# Engineering a nanobody against a DUF1963 protein

The target was a DUF1963 domain-containing protein from Paracoccaceae.

Target sequence: MDELATRAILGEIGGGKPDKDNRATSWWGGNFLGAKNEDVPVCNRSGRSMHPVLQIRVDELPEVPSGFEGLALLNIWMDLQSDTFWGARNGNGFLVRTYKDLKGLVPLGVGFRESTELPSFPIYWRETILEQPGWEDMSAQVPTNVARAPADGWFFKSRYLSDRYYELRSKYPVKIGGWPTWIQGSDWPKDAKFFFQVDSSDKGKLYLGDAGSFYIFQTSDGWEIRGDCY

Starting nanobody, numbered sequentially along the chain: EVQLVESGGGLVQPGGSLTLSCAASGFTFKSYVDAWYRQAPGKKRELVAGILNEAFIDYMDSVKGRFTISRDNAKNSVYLQMNSLRAEDTAVYYCARFPAGRRGPLEGYISWGQGTLVTVSS

Predicted structure:
Amino acid sequence: MDELATRAILGEIGGGKPDKDNRATSWWGGNFLGAKNEDVPVCNRSGRSMHPVLQIRVDELPEVPSGFEGLALLNIWMDLQSDTFWGARNGNGFLVRTYKDLKGLVPLGVGFRESTELPSFPIYWRETILEQPGWEDMSAQVPTNVARAPADGWFFKSRYLSDRYYELRSKYPVKIGGWPTWIQGSDWPKDAKFFFQVDSSDKGKLYLGDAGSFYIFQTSDGWEIRGDCY
Amino acid sequence: EVQLVESGGGLVQPGGSLTLSCAASGFTFKSYVDAWYRQAPGKKRELVAGILNEAFIDYMDSVKGRFTISRDNAKNSVYLQMNSLRAEDTAVYYCARFPAGRRGPLEGYISWGQGTLVTVSS
Repeated sequence: MDELATRAILGEIGGGKPDKDNRATSWWGGNFLGAKNEDVPVCNRSGRSMHPVLQIRVDELPEVPSGFEGLALLNIWMDLQSDTFWGARNGNGFLVRTYKDLKGLVPLGVGFRESTELPSFPIYWRETILEQPGWEDMSAQVPTNVARAPADGWFFKSRYLSDRYYELRSKYPVKIGGWPTWIQGSDWPKDAKFFFQVDSSDKGKLYLGDAGSFYIFQTSDGWEIRGDCY
Repeated sequence: EVQLVESGGGLVQPGGSLTLSCAASGFTFKSYVDAWYRQAPGKKRELVAGILNEAFIDYMDSVKGRFTISRDNAKNSVYLQMNSLRAEDTAVYYCARFPAGRRGPLEGYISWGQGTLVTVSS
């Protein structure tokens, strides 16, 4: 009776200039906070400085997502010139940092050109939705004794549902929680918890292959990234 | 890019049986759905059957119990066994492949075969 449904929080890349006097908010691009002893991250594989992509201030969310309990801030940095970090661990092409409280955090990278490869925009947390696993995760991630094909017609509606998901992702390129909206099919790390995904966005100037996405998971070994495209 | 080639169409009497085959070659997605569509004269192309894996197979209502889709990964081939054929099953049948994720069947990203004609007639 109860489904495997989970709540997802949808984020829009907003308009206008970010408020430089309030840097402890949810951002796309720009300068992110870090501890005083932290530097702008450097990719372990390439040696290039990473670029800020997304910062999430947890108390701005309409609810605290599963796995975010006790977090005040999360940000992700990426080596935007790398094509080959999918399936990597934290520090190799991407870096997730988390903070339990905002006290003592400072903007990193102040004094560099603020022009990064990504423009700087506020993130607005517009909607929550209840998400079921897709057929790809129902098939791959749910035990066979629990997994069920939906009622007749769900599979035949797959193109219609695909168009709807594409439209939704175009409007809200950031999603926290729910189920990954895979393009190529299920690709979970072993014993992983899904945290959030980020889609390609013209407004955000983030292009992940052919209209692709990345997906952030936590495992016992830390943060891992997956990605796919058309 | 994947290439799909259908075969096995032909003329058959009502109540008869026919097996369609679709051979795939070339590079393809990590995970994918294979499907059969059909298009009768003057009608829109419609989905007949689809297979993600052995546990996730579905059919249009009018063919349930008569048609069986299957896949042989070793031969990179997909099949449609059609039994108890009826005149209304007359159509050009197309094999299709698309990525397995729920965003996978976006228009423009479906790979199509050229089709094979099935005629059910006395």

All structures and binding outcomes described here were predicted by computation, and none came from an experiment.

## Candidate 1

Nanobody Phe98, a CDR3 residue with no consistent target contact, was mutated to Glu. The candidate was predicted to bind much more weakly and could not be placed reliably on the target. Direct contacts did not explain this, although the ring may have supported the loop. The starting design remained the parent sequence.

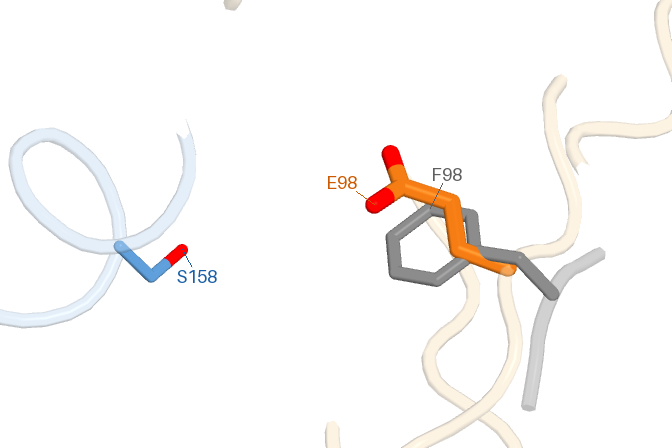
Phe98 (gray) to Glu (orange), with target Ser158 (blue). These views use one predicted model apiece and draw its polar contacts as dashes; the text counts only contacts that most of the models share.

## Candidate 2

Asn53 to Asp, Phe56 to Lys and Arg103 to Asn were combined. In CDR2, Asn53 had hydrogen-bonded to target Ser139, and Phe56 had rested against target Met138, Ser139 and Trp154. In CDR3, Arg103 had formed a salt bridge with target Asp199 and a hydrogen bond with Ser213.

Together, the mutations were predicted to weaken binding greatly, leaving no dependable pose. Lost aromatic packing and charge pairing were both plausible causes.

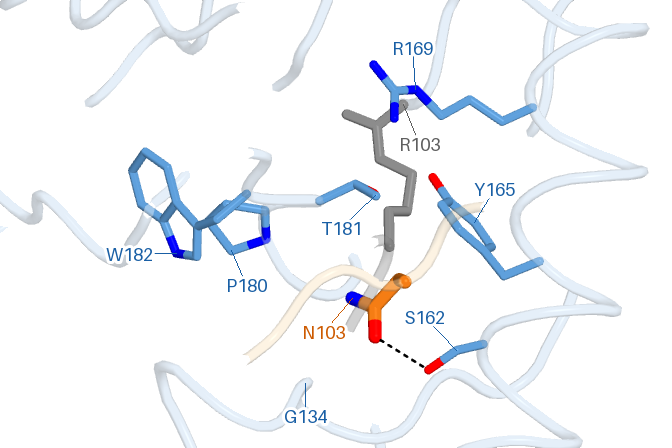
Arg103 to Asn, with target Pro180, Thr181 and Trp182.

## Candidate 3

Gly101, whose backbone hydrogen-bonded to that of target Ile183, became Leu. This candidate was predicted to bind far more weakly. Its placement was uncertain, but the loop may have needed glycine's small size or unusual backbone freedom.

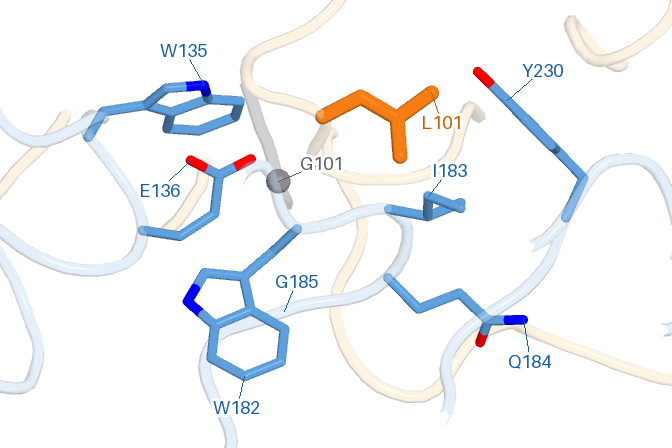
Gly101 to Leu, with target Trp182, Ile183 and Gln184.

## Candidate 4

Leu106 to Pro replaced a CDR3 side chain lying against target Tyr166 and Tyr230. The mutation was predicted to weaken binding severely, and no convincing pose emerged. Proline probably offered the rings less hydrophobic surface while restricting the backbone.

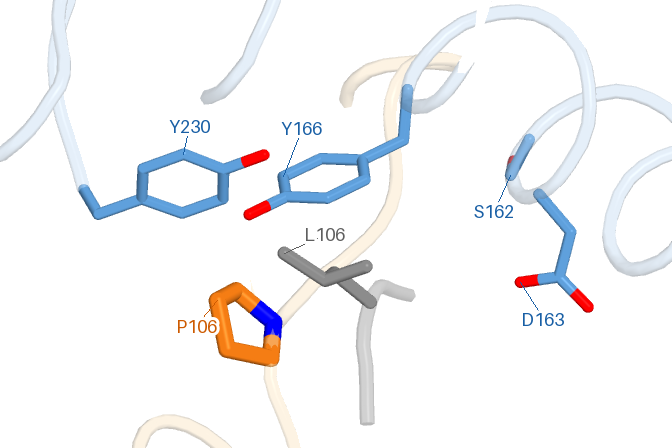
Leu106 to Pro, with target Tyr166 and Tyr230.

## Candidate 5

The mutations were Ser31 to Asn, Arg103 to Phe and Tyr109 to Leu. Ser31 in CDR1 had grazed target Gln184, Arg103 had paired with target Asp199, and Tyr109 in CDR3 had contacted target Asp210 and Tyr230.

The nanobody was predicted to bind more weakly, with no clear pose. Neither Phe nor Leu could supply side-chain hydrogen bonds, which may have contributed.

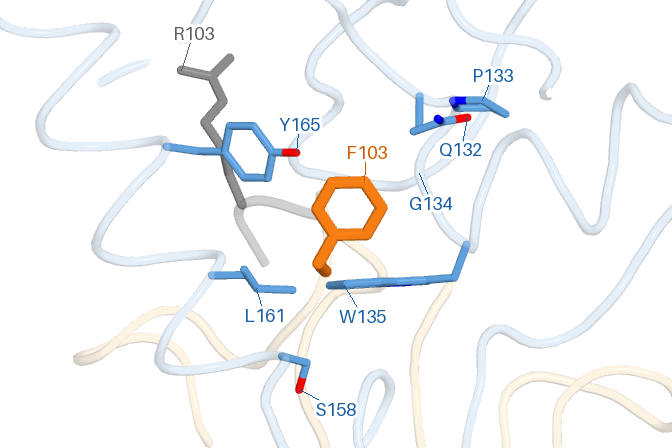
Arg103 to Phe, overlaid on the parent pose, with target Trp135, Leu161 and Tyr165.

## Candidate 6

Ser31 to Gly, Phe56 to Tyr and Leu106 to Arg altered residues beside target Gln184, Trp154 and Tyr166, respectively. The combination was predicted to bind much more weakly, and its contacts were unresolved. Added polarity at two hydrophobic contacts was one possible cause.

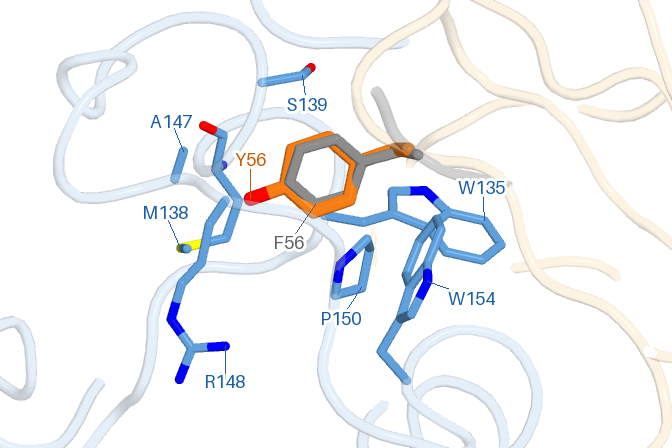
Phe56 to Tyr, with target Met138, Ser139 and Trp154.

## Candidate 7

Arg102 in CDR3 was mutated to Ile. It had hydrogen-bonded to the target backbone at Gln132, Trp179 and Pro180, while its own backbone engaged target Glu136 and Trp182.

Isoleucine was predicted to weaken binding sharply, with no reliable pose. Its branching close to the main chain may have disturbed those backbone bonds.

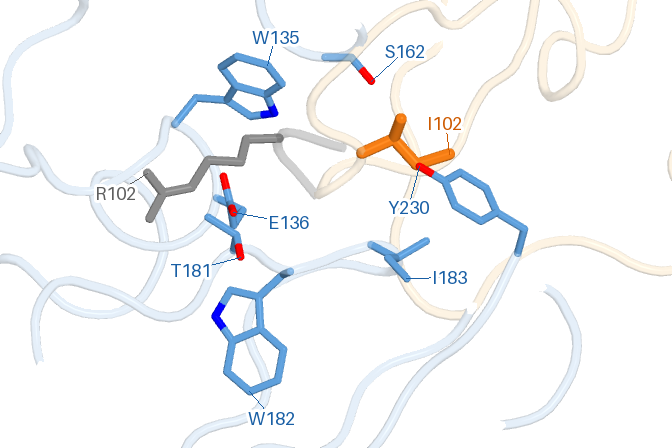
Arg102 to Ile, overlaid on the parent pose, with target Trp135, Glu136 and Trp182.

## Candidate 8

Arg103 to Phe, Pro105 to Phe and Tyr109 to Arg all fell in CDR3. Pro105 had touched target Trp135 and Arg159, while Arg103 and Tyr109 had bonded to target Asp199 and Asp210, respectively.

This candidate was predicted to bind far more weakly, so the parent sequence was still the starting design. Without a trustworthy pose, no single mutation could be blamed.

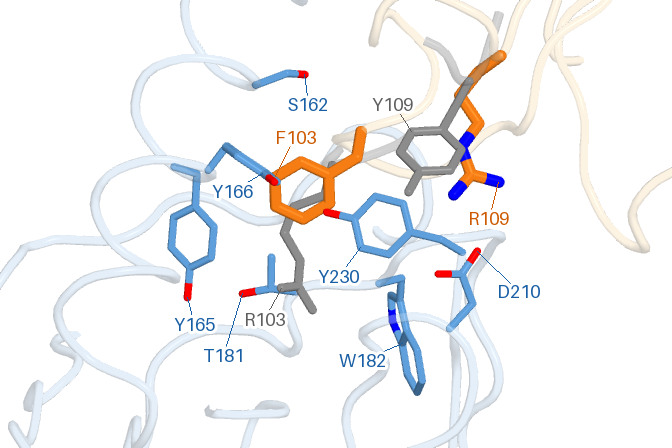
Arg103 to Phe and Tyr109 to Arg, with target Trp182, Asp210 and Tyr230.

## Candidate 9

Arg102 to Lys, Gly104 to Ala and Pro105 to Phe were made together. Arg102 had sat near the like charge of target Lys175, Gly104 had brushed target Ile183 and Tyr230, and Pro105 had met target Trp135 and Arg159.

The candidate was predicted to bind more tightly and became the parent sequence. Lys102 formed a salt bridge with target Glu136, Ala104 touched target Ile183, and Phe105 nestled among target Trp135, Phe155 and Leu161. Nanobody Ala100 gained a backbone bond with target Gln184, although Tyr109 lost target Asp210. Better charge matching and fuller hydrophobic packing probably helped, but the contributions could not be separated.

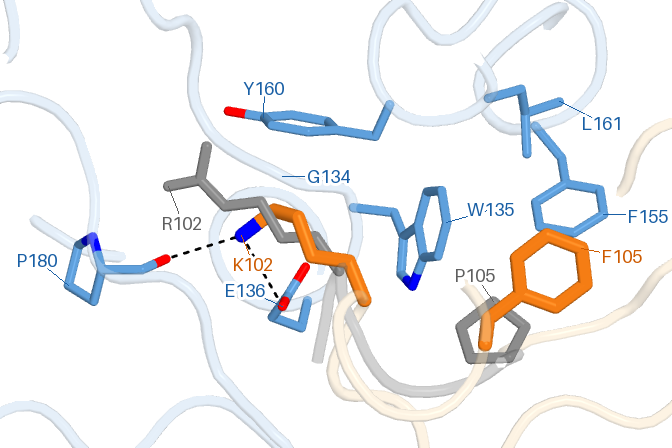
Arg102 to Lys and Pro105 to Phe, with target Trp135, Glu136, Phe155 and Leu161.

## Candidate 10

This candidate carried Asp58 to Thr, Lys102 to Arg and Glu107 to Trp. Asp58 in CDR2 had hydrogen-bonded to the target backbone from Gly153 to Phe156. Lys102 and Glu107 had formed salt bridges with target Glu136 and Arg169, respectively.

The set was predicted to weaken binding greatly. No pose was secure, but disruption of these polar anchors was a likely explanation.

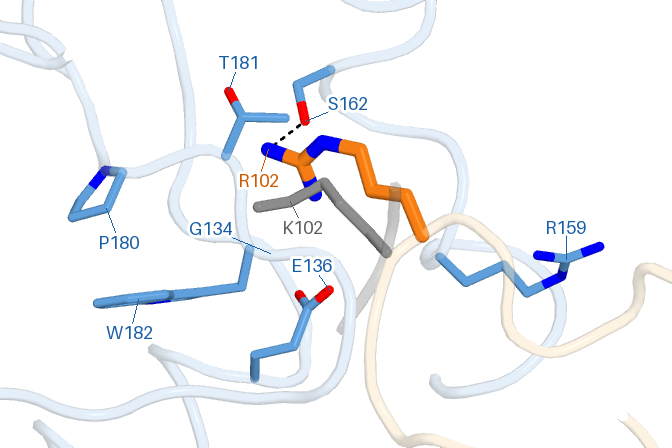
Lys102 to Arg, with target Glu136, Pro180 and Trp182.

## Candidate 11

Tyr59, a CDR2 residue in marginal contact with target Phe156, became Lys. The nanobody was predicted to bind much more weakly. Lys59 made the same marginal contact, so local interactions offered no explanation. The effect may have been indirect, since CDR3 contacts shifted and Gly101 lost its bond to target Ile183.

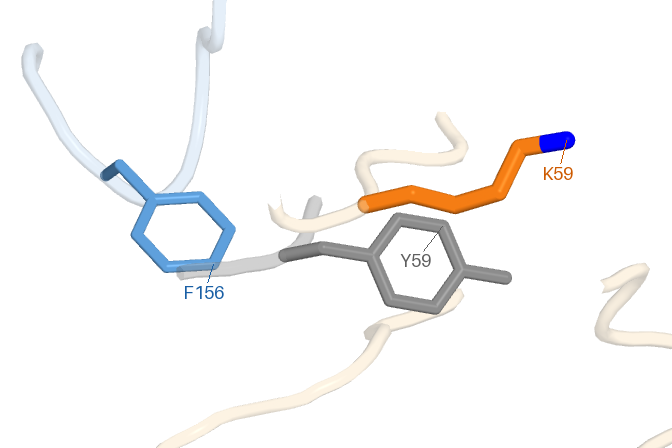
Tyr59 to Lys, with target Phe156.

## Candidate 12

Leu106, now resting on target Tyr165 and Tyr166, was mutated to Arg. This was predicted to weaken binding substantially. Arg106 retained target Tyr166 and gained a salt bridge with target Asp163, but it left Tyr165, and neighboring Phe105 lost target Leu161. The new charge pair apparently could not repay the lost packing.

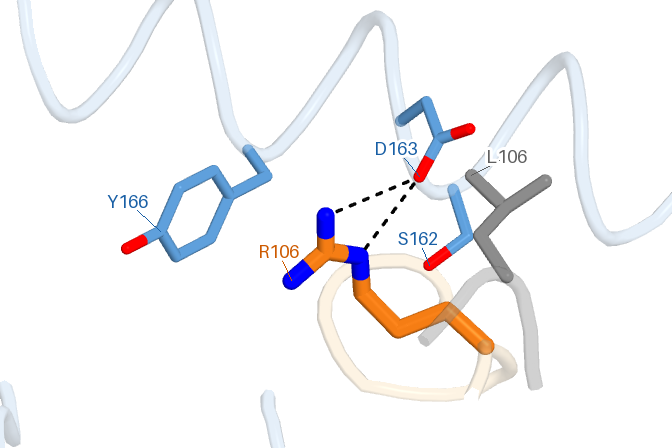
Leu106 to Arg, with the parent overlaid on the new pose beside target Ser162, Asp163 and Tyr166.

## Candidate 13

Phe56 to Tyr accompanied Gly101 to Ser and Lys102 to Gly. Phe56 had contacted target Met138 and Trp154, Gly101 had bonded to target Ile183, and Lys102 had paired with target Glu136.

The resulting nanobody was predicted to bind far more weakly and had no well-defined pose. Either added hydroxyl group might have crowded the interface, although this candidate isolated no mutation.

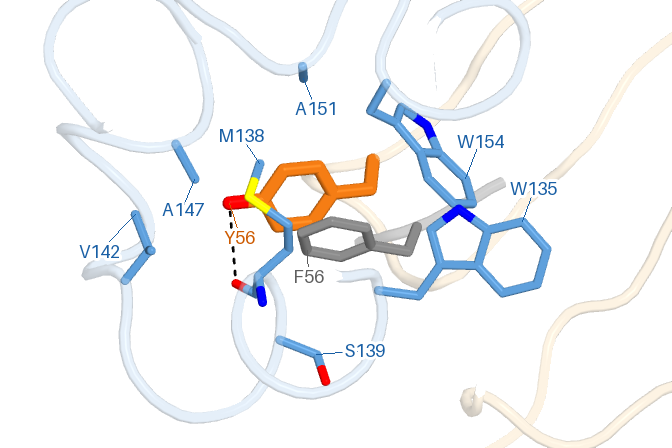
Phe56 to Tyr, with target Met138, Ala151 and Trp154.

## Candidate 14

Lys102 to Gly was made alone, removing a side chain that had paired with target Glu136 and lain against Trp135, Tyr160 and Thr181. The mutation was predicted to strengthen binding and joined the parent sequence.

Gly102 kept the backbone bonds to target Glu136 and Trp182. Nanobody Ala35, Phe98 and Phe105 gained contacts with target Phe155, Trp135 and Tyr160, respectively, while Ala104 loosened from target Ile183. Glycine may have let the loop settle against the aromatic surface. The result also implicated Tyr56, Ser101 or both in candidate 13.

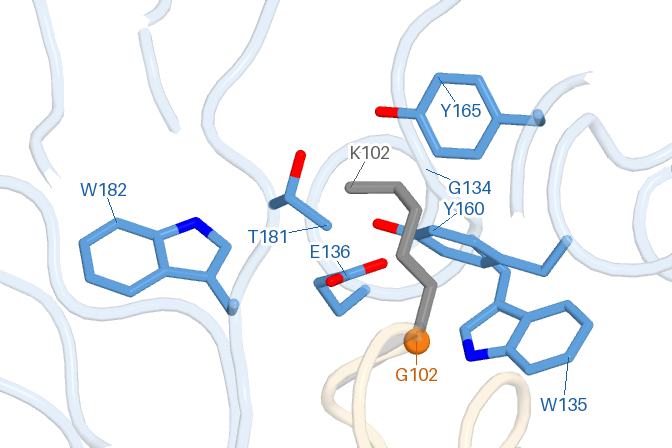
Lys102 to Gly, with target Trp135, Glu136, Tyr160 and Trp182.

## Candidate 15

Phe98 to Glu was repeated, with the ring now touching target Trp135 and Phe155. Glutamate was again predicted to weaken binding greatly, leaving the pose uncertain. A charge was probably ill suited to this position, whether the ring supported the loop or met the target.

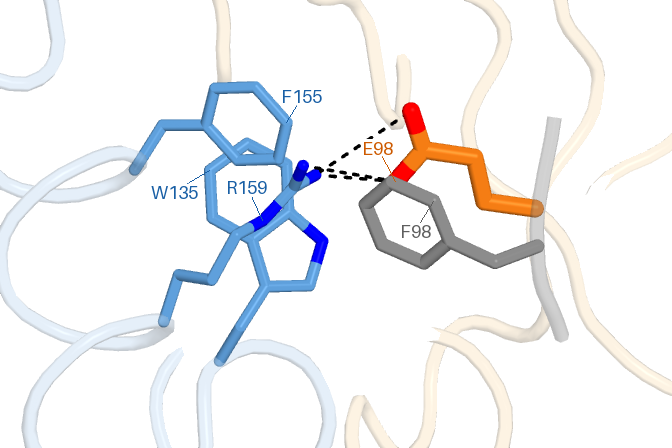
Phe98 to Glu, with target Trp135, Phe155 and Arg159.

## Candidate 16

Gly101 to Ser, Arg103 to Phe and Phe105 to Tyr were combined. Gly101 had bonded to the backbone of target Gln184, Arg103 had engaged target Asp199, Ala211 and Ser213, and Phe105 had lain against target Trp135, Tyr160 and Leu161.

The candidate was predicted to bind much more weakly, without a credible pose. Losing arginine's polar network was a plausible, though unisolated, cause.

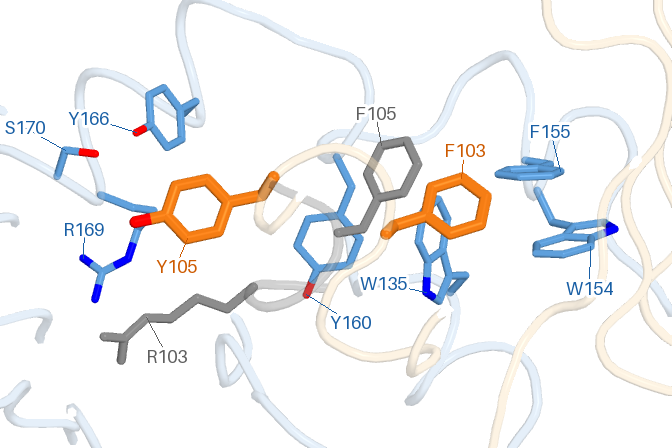
Arg103 to Phe and Phe105 to Tyr, overlaid on the parent pose, with target Trp135, Tyr160 and Tyr166.

## Candidate 17

The mutations were Asp58 to Trp, Ala104 to Met and Phe105 to Asp. Asp58 had bonded to the backbone of target Phe155 and Phe156, Ala104 had skimmed target Ile183, and Phe105 had covered the hydrophobic patch at target Trp135.

They were predicted to weaken binding severely and were not kept. The new contacts were uncertain, but lost hydrogen bonds, added bulk and a buried charge could each have contributed.

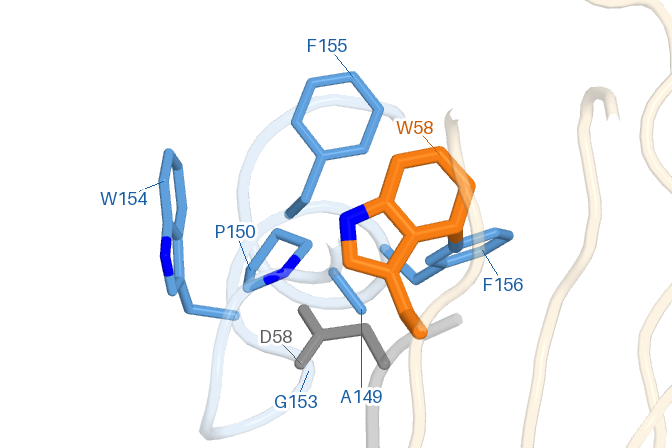
Asp58 to Trp, with target Gly153, Trp154, Phe155 and Phe156.

## What the predictions favored

Candidate 14 was the best design, carrying Arg102 to Gly, Gly104 to Ala and Pro105 to Phe. It was predicted to bind much more tightly than the starting nanobody, with moderate confidence in the modelled interface.

Final sequence: EVQLVESGGGLVQPGGSLTLSCAASGFTFKSYVDAWYRQAPGKKRELVAGILNEAFIDYMDSVKGRFTISRDNAKNSVYLQMNSLRAEDTAVYYCARFPAGGRAFLEGYISWGQGTLVTVSS

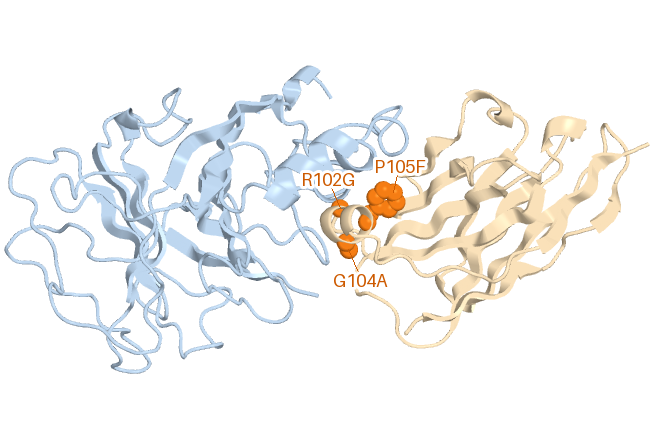
The final complex, with the target pale blue, the nanobody pale orange and side chains differing from the start as orange spheres.

The predictions favored a CDR3 with small residues at positions 100 to 102, whose backbone bonded to target Trp135, Glu136, Trp182 and Gln184, followed by Arg103 to pair with target Asp199. Hydrophobic Phe98, Phe105 and Leu106 covered the target's aromatic surface, including Trp135, Tyr160 and Tyr166. In CDR2, Phe56 supplied a ring for target Met138 and Trp154, and Asp58 supplied hydrogen bonds to the target backbone. Positions 56, 58 and 103 to 105 were never mutated alone, so their preferences were less certain.

The predictions disfavored Glu at nanobody position 98, Lys at 59, bulky Leu at 101, branched Ile at 102, and Pro or Arg at 106. At positions 102 and 106, backbone fit and hydrophobic packing appeared to matter more than an extra salt bridge.